Scientist: The target is a cyanobacterial 1,4-dihydroxy-2-naphthoyl-CoA hydrolase: MMIYYRTVRLGDTDAAGVVYFATALSICHEAYEASLEQAYINLRKFFNDPEQAIPIVHGEIDFFRPLFCGEKLEIHLLARQLKDSEFEIEYQIFKGSSEGEKAARALTRHVCINPISRQRSRLPDLMVQWLARINTTESERLY

The starting design is a 65-residue minibinder: DYRYSVRFYREGNYYVLRVTLPNGKEIIKPYPADDDDDDYYFFYPFPKFFPDFFSKDFIAELLKQ

Predicted structure:
Amino acid sequence: MMIYYRTVRLGDTDAAGVVYFATALSICHEAYEASLEQAYINLRKFFNDPEQAIPIVHGEIDFFRPLFCGEKLEIHLLARQLKDSEFEIEYQIFKGSSEGEKAARALTRHVCINPISRQRSRLPDLMVQWLARINTTESERLY
Amino acid sequence: DYRYSVRFYREGNYYVLRVTLPNGKEIIKPYPADDDDDDYYFFYPFPKFFPDFFSKDFIAELLKQ
């Protein structure tokens, strides 16, 4: 499990002063990107590969509390492989310390495809290794 | 009570956004899928993909509950 630390910025909030759900999912995606970098995956190469794309095909977010500007978040990531070509990431979003109030839960499902053939393809070895790394019971800190 | 849920996925020729409010009411917003012969879509970047038409009225509705 990896933990991403993020302070809510003014630009993350709407006119009512709360984080809109699409922005909260983007913050989760920052955590996903940080976890890839921690596993030594080059993000520019990874997201621009002409032979491999890993799109998000399903997503969920459950809010329990609003998120306000200036709040310090801990975002806990766990991922699991569902199929040879498919994995999901679950995010737990806490306010304050690691034992703080749970404000939200999110989930994204990702499918590996060949963008030329438009068919499902097997997850590359670097992603299988990343899945193994992110599923450890030992917490790793991401900033 | 601020509890609400959002789910998004593709169903046939539509993207579907499903919002569940604390009272159990659902708001379902289908969007036509505009260019697709396969089932794989990028829901990223999230703010640009889901424009802010729920922002003020949606949040105000949630806070009434």

Where does it sit?

Colleague: Its first strand runs along a target strand, with binder Y4, V6 and F8 making backbone hydrogen bonds to target F63, I61 and G59. A binder loop sets F46 against target A22, L25, S26, H29 and I56, and the binder's helices lie near target A15 to F21. Every structure and binding outcome here is computed by a model, not measured.

Scientist: Taking residues as the binder's unless we say target, should I expect S5→N, R10→E and K56→T to boost binding?

Colleague: No, expect a decline. N5 hydrogen-bonds to target E60 as well as D62, but T56 loses the lysine's contact with target A15. E10 only grazes target V57, and its negative charge may suit this acidic strand poorly. Edits carry forward only when a trial improves the prediction, so the start remains the best design so far.

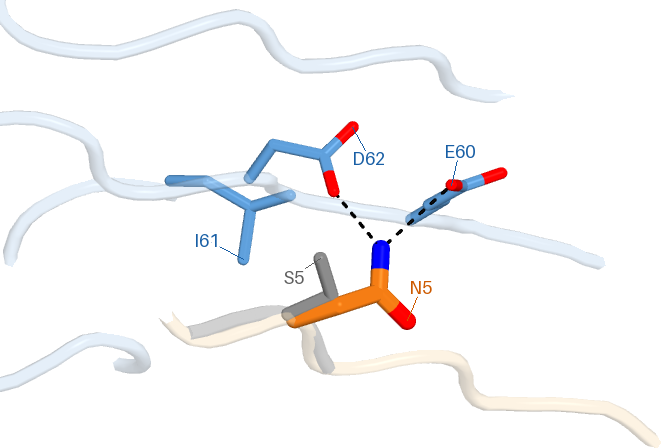
S5→N beside target E60, I61 and D62, with the old side chain gray, the new one orange and target residues blue. Dashes in these pictures mark polar contacts in a single prediction; the text goes by what most predictions agree on, which may be fewer bonds.

Scientist: Real talk, are F8→E, Y41→D and F46→I bad news for binding?

Colleague: Yes, predicted binding suffers badly. The pose shifts, and E8 keeps its backbone bond but no longer rests on target L25. I46 leaves the target helix for target I56, V57 and H58, while D41 meets target R118. Removing the rings of F8 and F46 probably costs much hydrophobic burial.

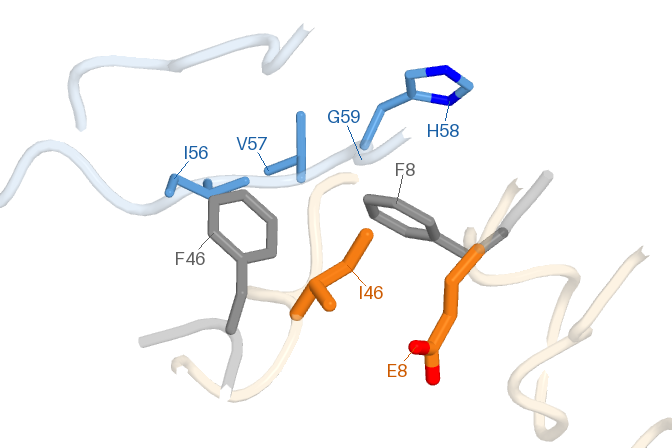
F46→I and F8→E near target I56 to G59, with the old binder overlaid on the new pose.

Scientist: Is S5→D with R7→M an upgrade over the best design so far?

Colleague: No, it's a predicted downgrade. M7 lies against target H58 and E60 but cannot replace arginine's salt bridges to target E60 and D62. D5 also puts a negative charge beside target D62, so attraction probably gives way to repulsion.

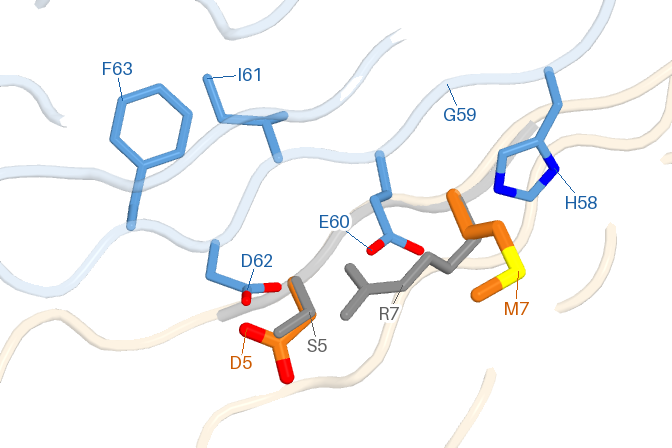
R7→M and S5→D along target H58 to F63.

Scientist: Is the P45→N, P47→F variant an improvement?

Colleague: No, it's predicted to be on par, so neither edit stays. Position 45 has no stable contact either way, and F47 loses proline's contacts with target A22 and S26. L17 also leaves target F21, and Y44 leaves target H29. New strand contacts, including Y9 against target H58, may compensate.

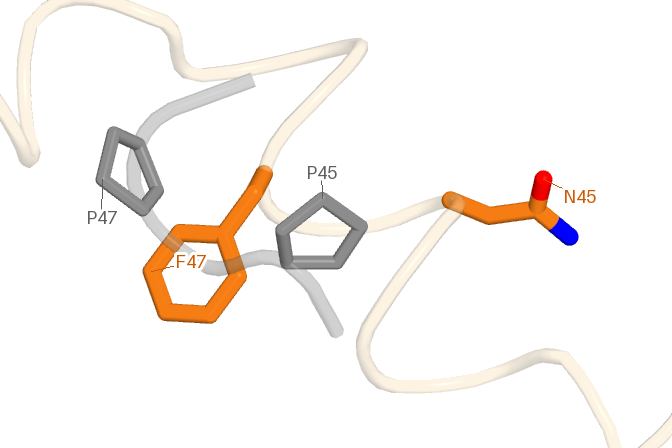
P47→F and P45→N, with the old binder overlaid on the new pose.

Scientist: Rank Y4→M, Y44→S and P47→Y against the best design so far: which binds more strongly?

Colleague: The best design so far, by a wide predicted margin. M4 preserves the contacts with target F63, but S44 loses target H29, Y47 loses target A22 and S26, and neighboring F46 loses target A22 and H29. That suggests the trouble lies in the loop.

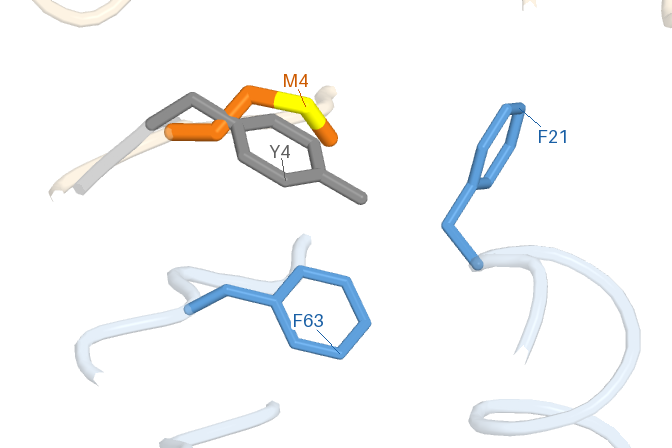
Y4→M beside target F21 and F63.

Scientist: Should I expect a boost from Y2→F, R10→E and L17→Q?

Colleague: No, expect a steep decline. F2 trades target F63, R65 and P66 for target F64, polar Q17 leaves target F21, and E10 stays peripheral. The loop also sheds contacts, so the losses are too scattered to blame on one edit.

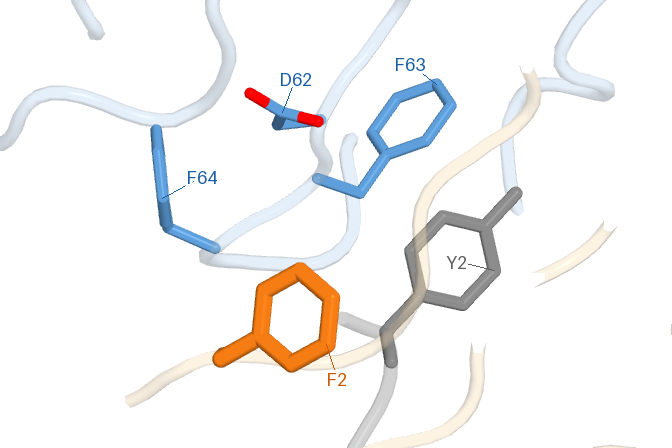
Y2→F near target D62, F63 and F64, with the old binder overlaid on the new pose.

Scientist: Are R7→L, L17→A and F43→N bad news?

Colleague: Yes, modelled binding suffers. L7 touches target H58 but forfeits arginine's salt bridges, A17 falls short of target F21, and N43 lets go of target I56 and V57. Lost charge pairing and lost hydrophobic contact could both contribute.

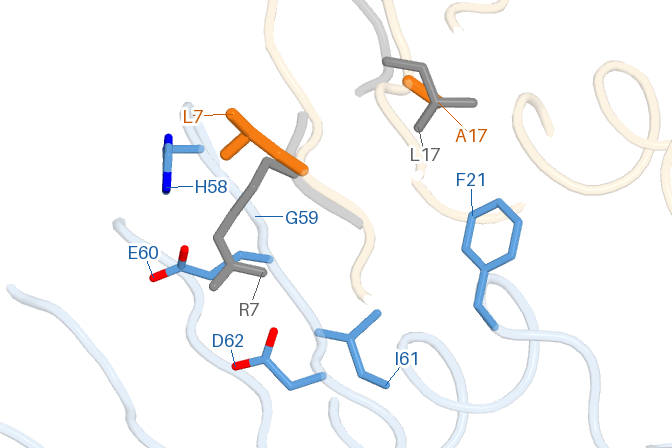
R7→L and L17→A with target F21 and H58 to D62.

Scientist: Do Y40→L, Y44→E and F50→R make an upgrade?

Colleague: No, a computed downgrade. L40 moves from target I113 and R120 to target R118, E44 loses target H29, and R50 loses target F21. Charged side chains seem poor substitutes for rings lying against those target rings.

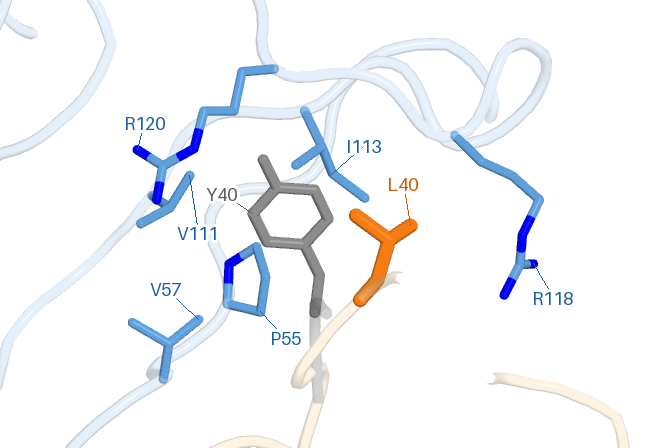
Y40→L near target I113, R118 and R120.

Scientist: Is the variant with F8→D, Y41→D and P47→E an improvement?

Colleague: No, it's predicted to be a large step backward. The binder cannot be placed reliably, so its contacts can't explain why. Plausibly, acids are costly where F8 meets target L25 and P47 meets target A22, both nonpolar partners.

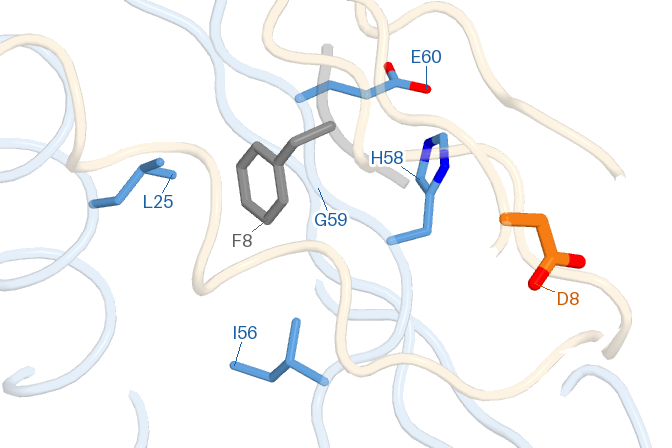
F8→D near target L25 and G59, with the variant overlaid on the earlier pose.

Scientist: How do R3→E, R10→Y and Y44→R rank against the best design so far?

Colleague: The best design so far is predicted to bind more strongly. E3 removes a positive charge near target R65 and makes a backbone hydrogen bond to target F63, while Y10 settles against target V57. However, R44 loses target H29, Y2 slips off target R65 and P66, and F46 loses target A22. Those losses apparently outweigh the gains.

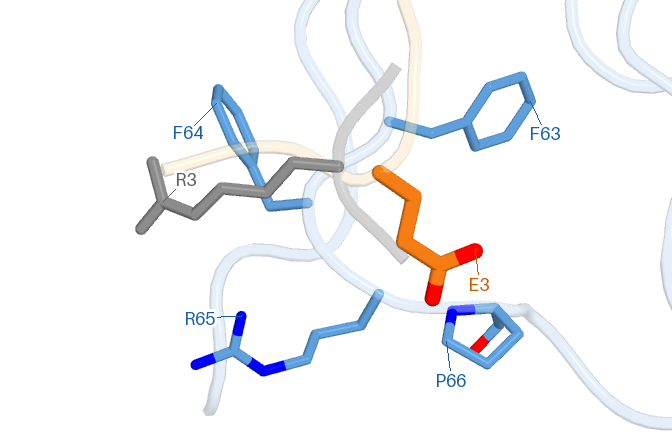
R3→E beside target F63 to P66.

Scientist: Should I expect S5→R, R7→Y and Y40→I to boost binding?

Colleague: No, expect a decline. R5 gains a salt bridge to target D62, but Y7 merely rests against target E60, without arginine's charge pairing. I40 keeps target I113, loses target R120 and adds a backbone hydrogen bond to target R118. Perhaps arginine serves better at position 7, where it reaches both acids.

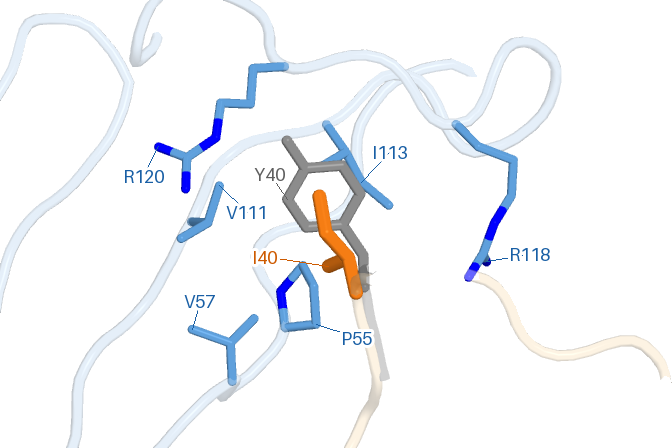
Y40→I near target I113, R118 and R120.

Scientist: Real talk, is F8→W with R10→P bad news for binding?

Colleague: Yes, predicted binding suffers severely. No reliable pose emerges, so any reason is an inference. Tryptophan may be too bulky for the spot F8 fills against target L25 and G59. Proline, which restricts the backbone and lacks an amide hydrogen, may also distort the binder's first strand.

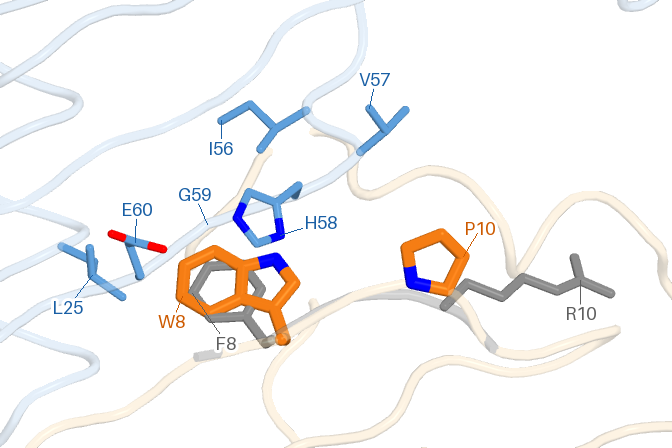
F8→W and R10→P near target L25 and I56 to E60.

Scientist: Is Y9→F with K56→Q an upgrade?

Colleague: No, it's a predicted sideways move, and neither edit is kept. F9 only brushes target V57 and H58, as tyrosine does, so the hydroxyl seems to add little. Q56 preserves the contact with target A15, perhaps because glutamine has the reach that threonine lacks.

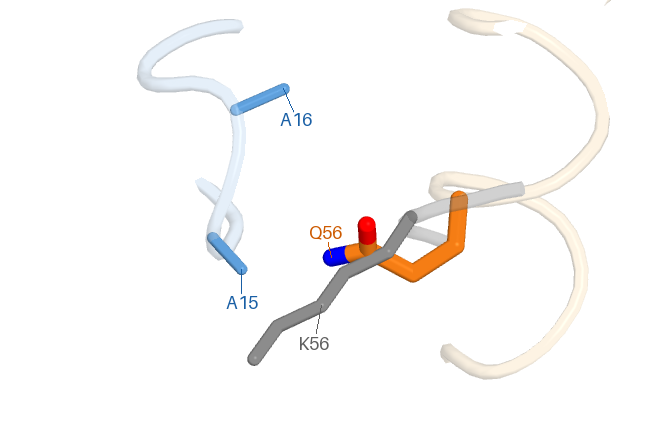
K56→Q beside target A15 and A16.

Scientist: Is the variant with Y2→F, Y4→G and Y44→T an improvement?

Colleague: No, it's a step backward in the prediction. F2 holds target F63 but loses target R65 and P66. G4 keeps the backbone bond to target F63 yet has no side chain to lay against its ring, and T44 loses target H29. A new salt bridge from D1 to target R65 apparently doesn't make up for the missing packing.

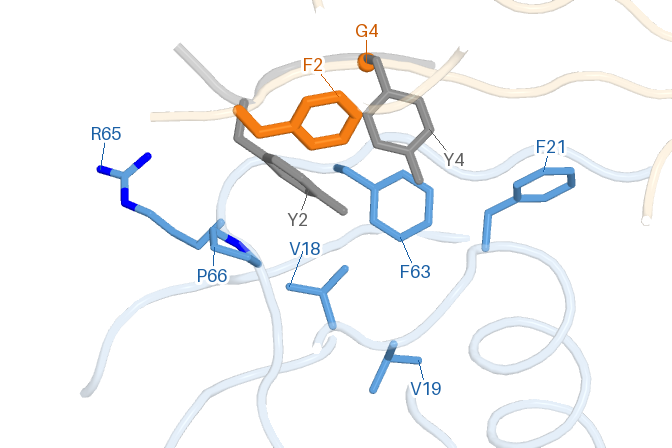
Y2→F and Y4→G near target F21, F63, R65 and P66.

Scientist: Rank F50→M, F58→K and I59→M against the best design so far: which binds more strongly?

Colleague: The variant appears stronger in the prediction, so all three edits carry forward. M50 stays against target F21, and M59 moves from target A16 and V18 to target Y20 and F21. Position 58 has no lasting target contact before or after. K56 gains target D14 and Y20, although L17 leaves target F21 and F54 leaves target Y20. Flexible, nonpolar methionines may mold well around these target rings, but the trial cannot credit any one edit.

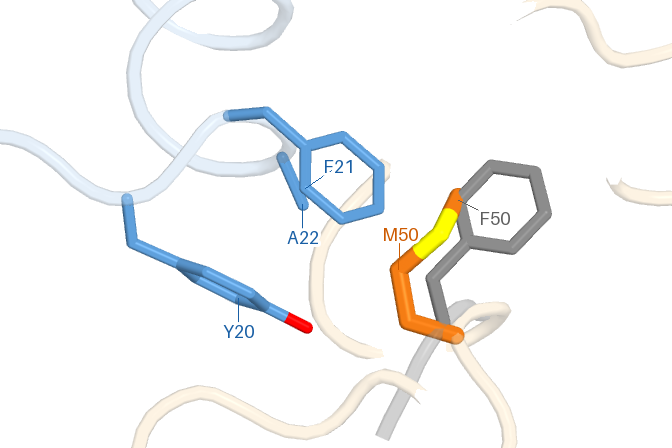
F50→M beside target Y20, F21 and A22.

Scientist: On that design, should I expect a boost from S5→Y and P47→M?

Colleague: No, expect a sharp decline. M47 touches target A22, as proline does. Y5 hydrogen-bonds to target E60 and spreads across target E60, I61 and D62, while R7 loses its salt bridges. The large ring may crowd arginine away from the acids, and a new bridge from R3 to target D62 doesn't rescue the variant.

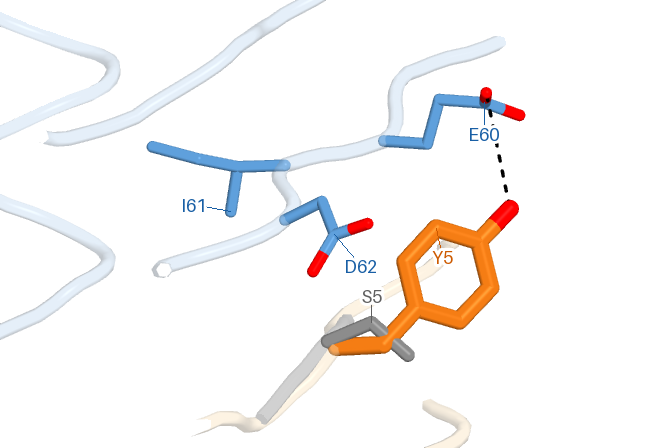
S5→Y beside target E60, I61 and D62.

Scientist: Are K56→E and D57→N bad news?

Colleague: Yes, computed binding suffers. In the best design so far, K56 hydrogen-bonds to the backbone of target G11 and T13 and lies against target D14 and Y20. E56 loses those hydrogen bonds and brings a negative charge up to target D14. Position 57 only skims target A15 either way, so the charge reversal is the likelier cause.

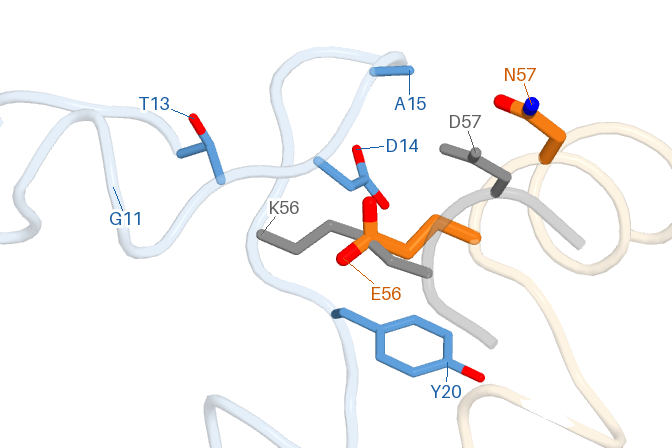
K56→E and D57→N near target G11, T13, D14, A15 and Y20.

Scientist: Is P51→K with F53→Y an upgrade over the best design so far?

Colleague: Yes, it's a predicted upgrade, and both edits stay. Where proline makes no stable contact, K51 lies against target Y20 and A22, though F46 gives up target A22. Lysine's long hydrocarbon stem may supply packing while its charged tip stays in water. Position 53 has no persistent target contact with either ring, but an indirect contribution can't be excluded.

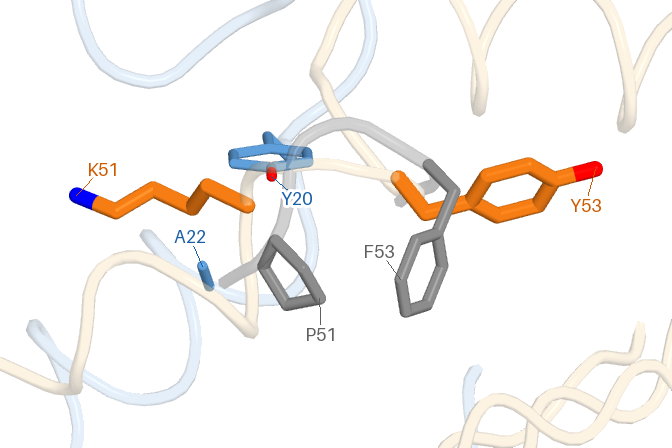
P51→K and F53→Y with target Y20 and A22.

Scientist: Which design is best overall?

Colleague: The one carrying F50→M, P51→K, F53→Y, F58→K and I59→M. It is predicted to bind better than the start, with a confidently modelled interface: DYRYSVRFYREGNYYVLRVTLPNGKEIIKPYPADDDDDDYYFFYPFPKFMKDYFSKDKMAELLKQ

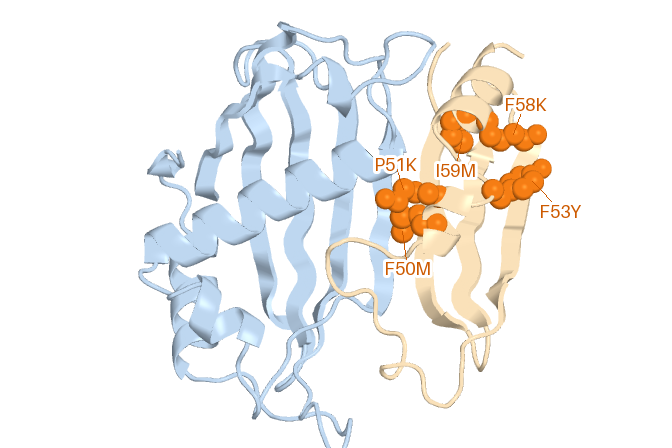
The final complex, with the target pale blue, the binder pale orange and side chains that differ from the start as orange spheres.

Scientist: So what does this target want from a binder?

Colleague: The predictions favor a strand whose positions 4, 6 and 8 pair with the backbone of target F63, I61 and G59. Along it, they favor phenylalanine at 8 against target L25, arginine at 7 bridging target E60 and D62, and a small serine at 5 that leaves the arginine room. In the loop, they favor aromatic rings, with Y44 against target H29 and F46 against target L25 and I56.

Around target Y20, F21 and A22, they favor long, flexible side chains: methionines at 50 and 59 and lysine at 51, though each arrives alongside other edits. Lysine at 56 suits the target's backbone oxygens and nearby D14.

Most edits are judged in groups, so the cautions are inferences. Avoid acids at 5, 8 and 56, bulky residues at 5, uncharged replacements for R7, proline in the pairing strand, and polar or charged substitutes for the ring at 44.